Biochemist: The target is a phospholipase D family protein from Burkholderiaceae, possibly just one domain of it. The site combines strands with neighboring loops and part of a helix.

The target sequence is: MLKTIASAKRTIRVSAYVFTSREVARALAQAKARGVDVAVAVDARENLSGPARGASAVALSMLLRVGIPVRTIDAFAIHHDKTVTVDGETVQTGSFNFSAAAARKNSEDVLVLWNCPAIAQAYTAHWQSRWVQGTPYRARGES

The starting minibinder, 63 residues long, is: GKIKFTVKRDGVKIELDENGNVSVTYDPKINFKIEIYYIPEPLKDEKKIKEFKERIERVLKYL

How do they meet?

Structural biologist: Every structure and outcome here is a computational prediction, with no assay behind it. The binder's fourth strand pairs with the target's backbone from Glu108 to Trp114, while its helix lies against target residues including Asp109, Leu111 and Ile119. Substitutions are always in the binder, and residues numbered above 63 are always the target's. Each candidate derives from the baseline, the best design so far.

Biochemist: Compared with the baseline, does N31D+I39M+L63D improve binding?

Structural biologist: No, predicted binding declines. Loop residue Asp31 and strand residue Met39 keep the backbone hydrogen bonds to target Asn115 and Glu108, but terminal Asp63 loses leucine's contact with Ile119. A charge may suit that hydrophobic spot poorly, though packing also shifts elsewhere and no substitution is isolated.

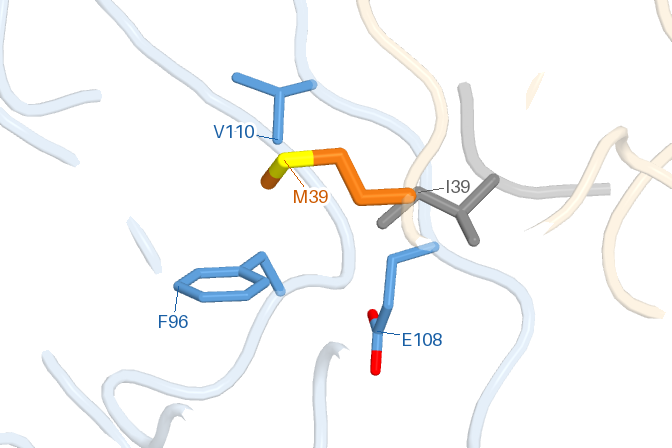
I39M near target Phe96, Glu108 and Val110, with the old binder laid onto the new pose, the old side chain gray, the new one orange and target residues blue. Each close-up shows one of several predicted models, with close polar atoms joined by dashes; the text goes by what most predictions agree on, which may be fewer bonds.

Biochemist: Up, down, or flat: binding after Y62L?

Structural biologist: Flat, as predicted, so the baseline stays. Leucine at this helix position touches target Ile119, Ala122 and Tyr123 just as tyrosine does, suggesting that the patch needs hydrophobic contact more than an aromatic ring.

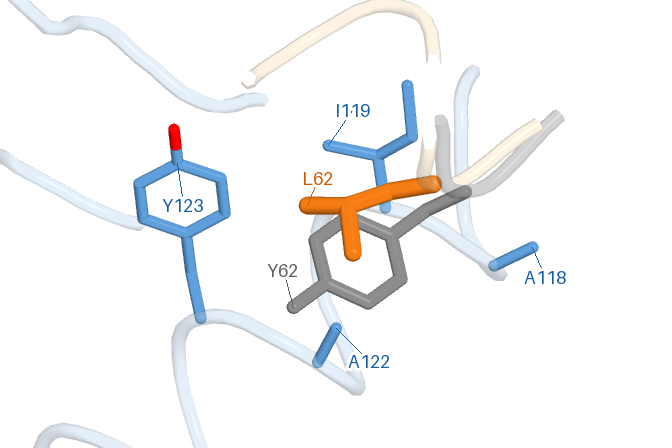
Y62L with target Ala118, Ile119, Ala122 and Tyr123.

Biochemist: Does I36L improve affinity?

Structural biologist: No, modelled affinity is steady. In the fourth strand, Ile36 only grazes target Val110 and Leu111, whereas leucine settles against Leu111. Other contacts appear and binder Lys33 stops leaning on Trp114, with no net benefit.

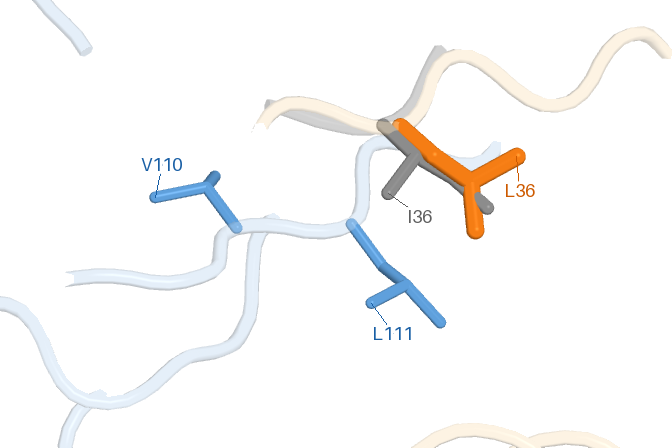
I36L beside target Val110 and Leu111.

Biochemist: Does the F32D+E35Q+I39Q candidate bind better than the baseline?

Structural biologist: No, predicted binding declines sharply, and the binder cannot be placed reliably. In the baseline, loop residue Phe32 rests on target Asn115 and Cys116, and strand residue Glu35 forms a salt bridge with target Lys3. Removing the ring and that charge may hurt, but I39Q could contribute too.

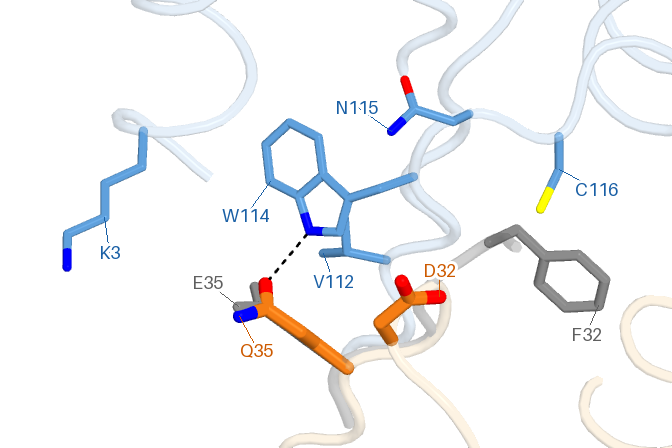
E35Q and F32D with target Lys3, Trp114, Asn115 and Cys116.

Biochemist: Is binding up, down, or flat after N31Y?

Structural biologist: Down, by prediction. Asn31 in the binder's loop makes a backbone hydrogen bond to target Asn115, which tyrosine hardly reaches. That loss may outweigh the gains elsewhere, including a salt bridge from binder Lys48 to Glu108.

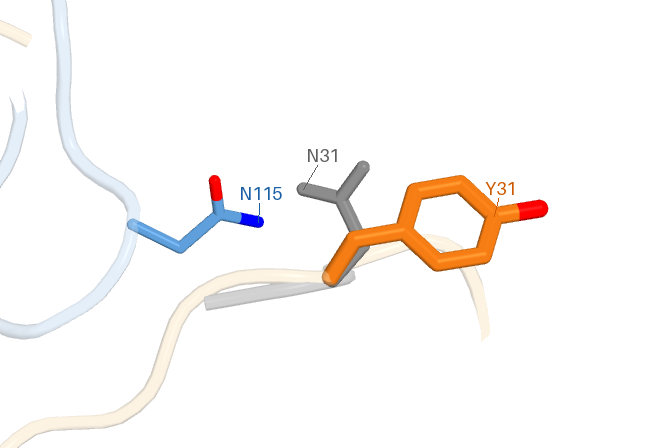
N31Y beside target Asn115.

Biochemist: Does Y37I raise affinity?

Structural biologist: No, computed affinity holds steady. Isoleucine keeps the strand's backbone hydrogen bond with target Val110 while giving up tyrosine's packing there, so the ring appears dispensable.

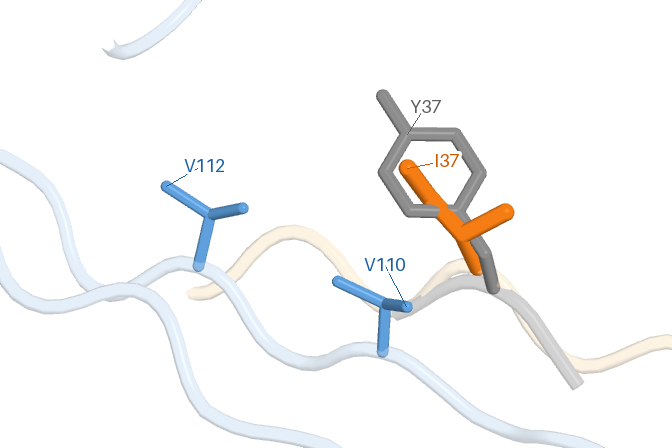
Y37I with target Val110 and Val112.

Biochemist: Against the baseline, does R55V improve binding?

Structural biologist: No, predicted binding falls steeply. From the helix, Arg55 lies along target Thr93, Gly94, Ser95 and Leu111 and forms a salt bridge with Asp109. With valine, no dependable bound arrangement emerges, plausibly because a short, nonpolar side chain cannot satisfy this largely polar patch.

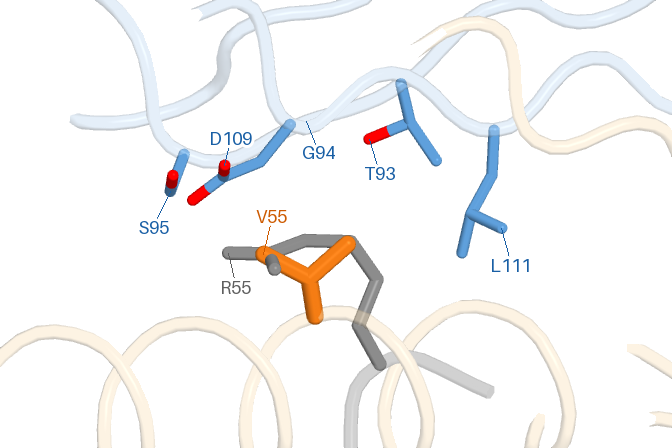
R55V with target Thr93, Gly94, Ser95, Asp109 and Leu111.

Biochemist: Up, down, or flat with K33V+E35L+I39S?

Structural biologist: Far down in the prediction, with the binder's position uncertain. The original strand residues pair with the backbone of target Trp114, Val112 and Glu108. The side chains of Lys33 and Glu35 also touch Trp114, so replacing them may undermine that pairing, although the three effects cannot be separated.

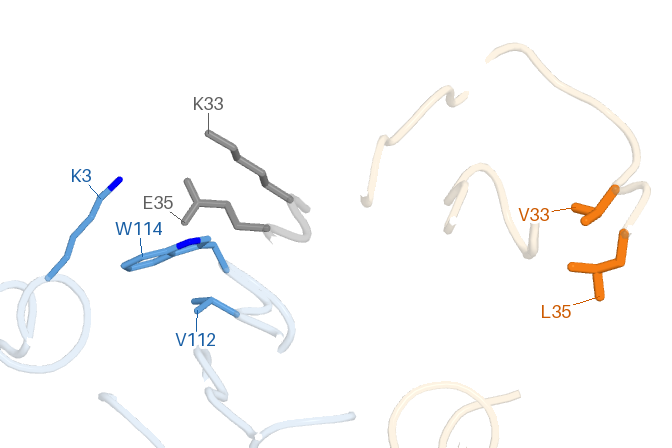
E35L and K33V near target Lys3, Val112 and Trp114, with the variant laid onto the earlier design's pose.

Biochemist: Does affinity improve with I34W+E35F+P42R?

Structural biologist: No, expected affinity drops greatly, and no trustworthy pose remains. Originally, strand residue Ile34 sits on target Leu113, Glu35 hydrogen-bonds to Trp114, and loop residue Pro42 skims Ser107. Two large rings might crowd the paired strands, but that is conjecture.

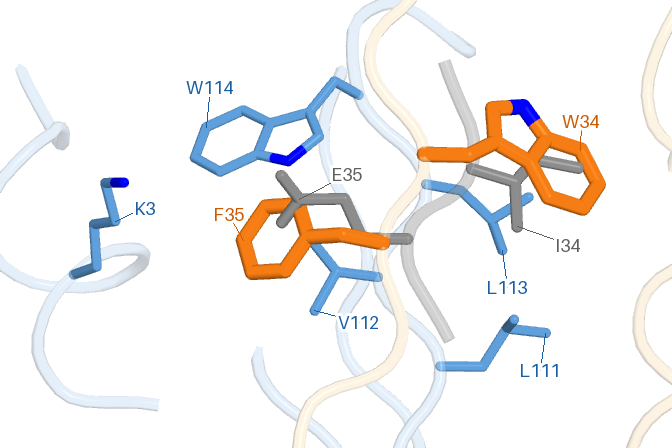
E35F and I34W with target Lys3, Leu111, Leu113 and Trp114.

Biochemist: Does E35R alone bind better than the baseline?

Structural biologist: No, modelled binding declines. Arginine preserves the backbone pairing with target Val112 but loses the salt bridge to target Lys3, along with the hydrogen bond and packing at Trp114. Glutamate probably fits because it complements the lysine's charge and can accept a hydrogen bond from tryptophan.

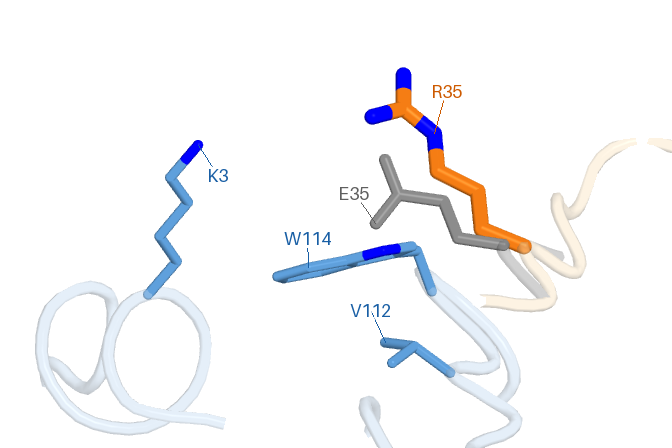
E35R with target Lys3, Val112 and Trp114.

Biochemist: Which way does binding go after Y38F+F52Y+L63M?

Structural biologist: Down, as computed. Strand residue Phe38 gains contact with target Asp109, and Met63 still reaches Ile119. In the helix, however, Tyr52 loses phenylalanine's contact with Leu111, and Arg55 leaves that leucine too. The added hydroxyl may disturb this packing, though it is not tested alone.

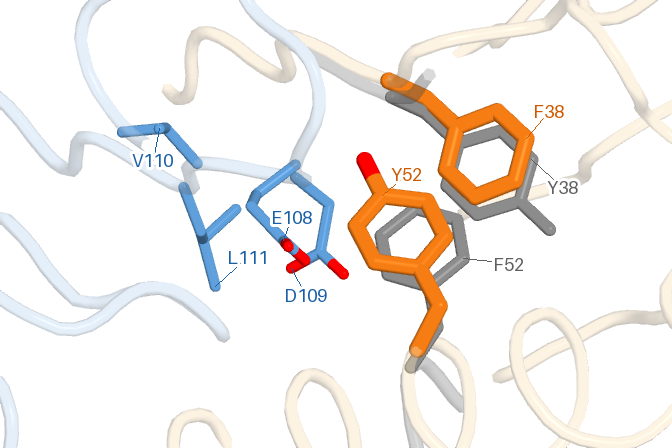
F52Y and Y38F with target Glu108, Asp109, Val110 and Leu111.

Biochemist: Does K33M+E35I+Y37W improve affinity?

Structural biologist: No, predicted affinity drops a long way, leaving no reliable complex to inspect. The original strand residues contact target Trp114, Val112 and Val110. This more hydrophobic set removes Glu35's carboxylate and adds bulk at position 37, and any of its substitutions could be responsible.

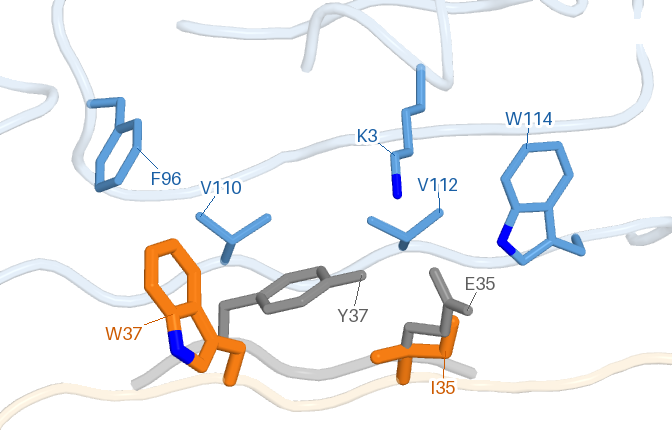
E35I and Y37W with target Lys3, Phe96, Val110, Val112 and Trp114.

Biochemist: Is binding better than the baseline's with I39V+R55E+Y62L?

Structural biologist: No, computed binding declines. Val39 touches target Asn106 but loses the backbone bond to Glu108, and Leu62 misses Ala122. Glu55 hydrogen-bonds to Gly94's backbone, yet puts a negative charge near Asp109 in place of the salt bridge. Repulsion is one plausible contributor.

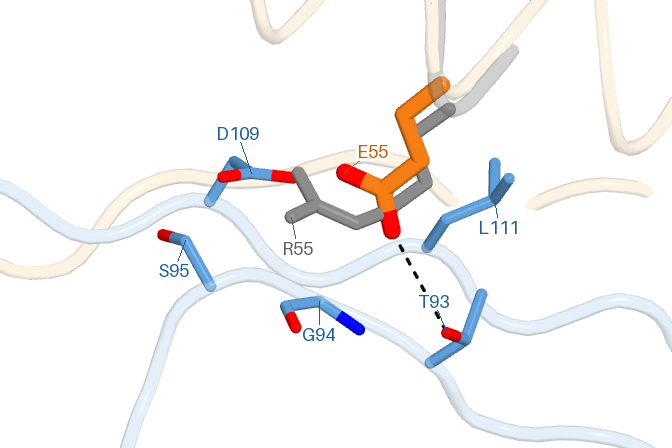
R55E with target Thr93, Gly94, Ser95, Asp109 and Leu111.

Biochemist: Up, down, or flat: R55D?

Structural biologist: Down, in the model. Aspartate loses arginine's packing and salt bridge and sits near the like-charged target Asp109. Binder Phe52 and Val59 also lose contact with Leu111 and Ile119, respectively, suggesting a less snugly seated helix.

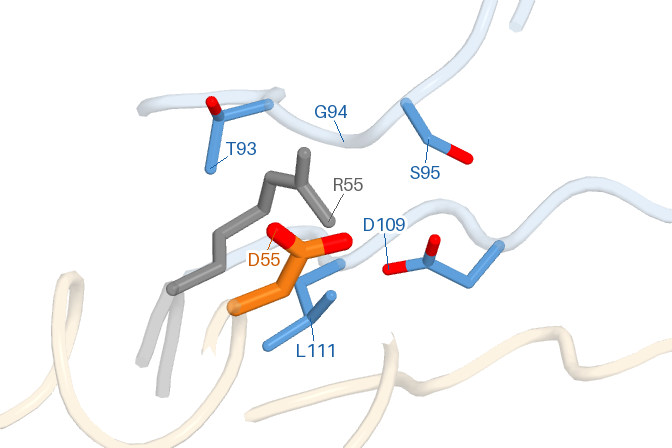
R55D with target Thr93, Gly94, Ser95, Asp109 and Leu111.

Biochemist: Does R55F raise affinity?

Structural biologist: No, predicted affinity drops sharply, and the binder has no convincing placement. Phenylalanine offers bulk but cannot replace the salt bridge to target Asp109. Both hydrophobic replacements fare worse than the candidates with an acid here, so this spot seems to need polarity, preferably with a positive charge.

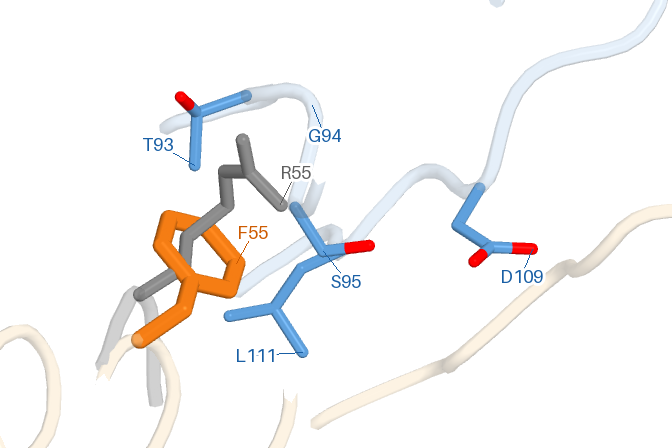
R55F with target Thr93, Gly94, Ser95, Asp109 and Leu111.

Biochemist: Compared with the baseline, does K4R+Y38F+L43I improve binding?

Structural biologist: Yes, predicted binding improves, and all three substitutions enter the new baseline. Phe38 rests against target Asp109, which tyrosine only brushes, while binder Lys33 loses its packing on Trp114. Position 4 in the first strand and position 43 in a loop make no lasting target contact before or after. Phe38 may help, but it also appears in an earlier losing candidate, and no single substitution can take the credit.

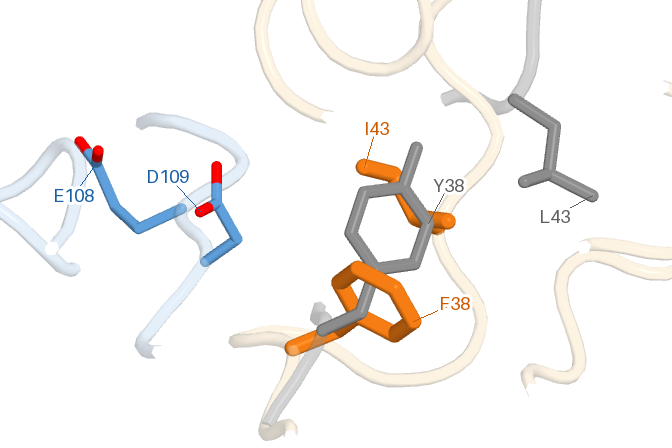
Y38F and L43I with target Glu108 and Asp109.

Biochemist: From that baseline, is binding up, down, or flat after K48F?

Structural biologist: Far down, by prediction. Lys48 in the helix touches target Ser107, and phenylalanine extends that to Glu108 and Asp109. The added contacts do not explain the loss, though trading a positive charge for a greasy ring beside two acids may be unfavorable.

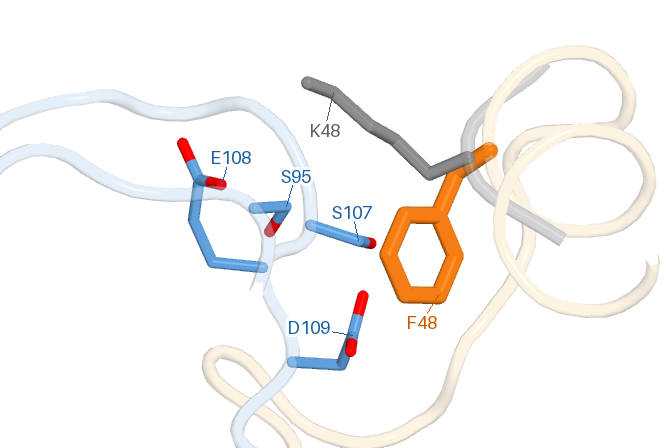
K48F with target Ser95, Ser107, Glu108 and Asp109.

Biochemist: Does I34A+F38R+I39Y improve affinity?

Structural biologist: No, modelled affinity drops heavily, and the bound arrangement becomes uncertain. These strand positions previously supply packing on target Leu113 and Asp109 and a backbone bond to Glu108. Alanine may leave a gap over Leu113, but its effect is entangled with the others.

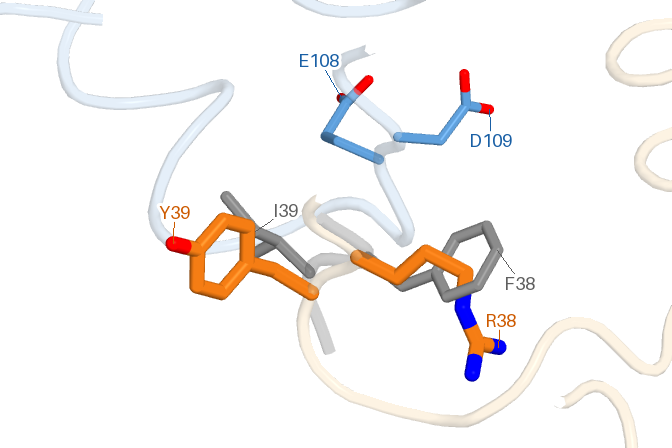
I39Y and F38R with target Glu108 and Asp109.

Biochemist: Does V22A bind better than the baseline?

Structural biologist: Yes, predicted binding improves, and the substitution is kept. Neither valine nor alanine at this third-strand position makes steady contact with the target, although binder Ile36 now packs against Leu111. A smaller side chain might let the binder settle differently, but the contacts do not establish why it helps.

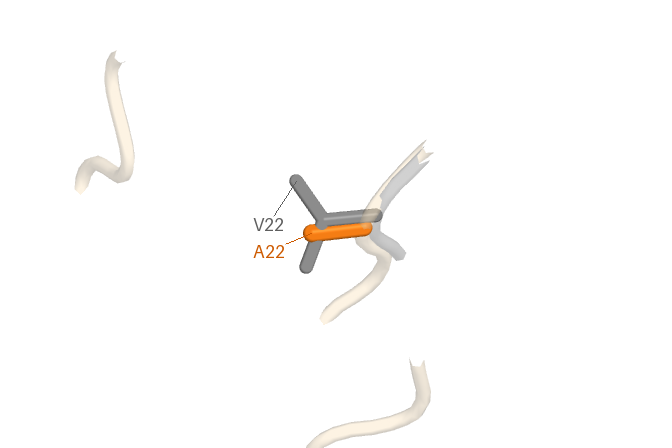
V22A, with no target residue close enough to be drawn.

Biochemist: Which design is best overall?

Structural biologist: The one carrying K4R+V22A+Y38F+L43I. Its predicted binding is far better than the starting design's, and its interface is modelled with confidence.

Its sequence is: GKIRFTVKRDGVKIELDENGNASVTYDPKINFKIEIYFIPEPIKDEKKIKEFKERIERVLKYL

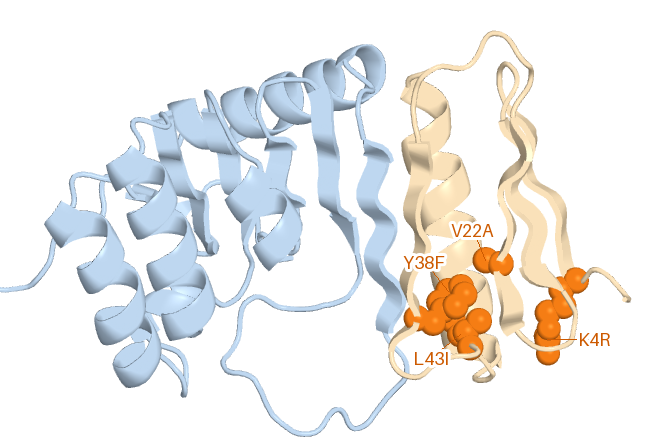
The whole final complex, with the target pale blue, the binder pale orange and the side chains that differ from the start as orange spheres.

Biochemist: What does this target want from a binder?

Structural biologist: The predictions favor a strand whose positions 33, 35, 37 and 39 pair with the backbone of target Trp114, Val112, Val110 and Glu108, preceded by a loop that keeps its hydrogen bond to Asn115. Glutamate is preferred at 35, where it still engages Trp114 in the best design, even without the salt bridge to target Lys3.

On the helix, they favor Arg55 against target Asp109 and Lys48 beside Ser107. Hydrophobic side chains at binder positions 34, 36, 52, 56, 59, 62 and 63 cover the surface formed by target Leu111, Leu113 and Ile119. Leucine at 36 or 62 and isoleucine at 37 are each tolerated. The gains come with Ala22 and with the combination of Arg4, Phe38 and Ile43, so positions away from the interface deserve attention too.

The predictions argue against hydrophobic or acidic residues at 55, arginine at 35, phenylalanine at 48 and tyrosine at 31. They also disfavor changing several residues of the pairing strand at once.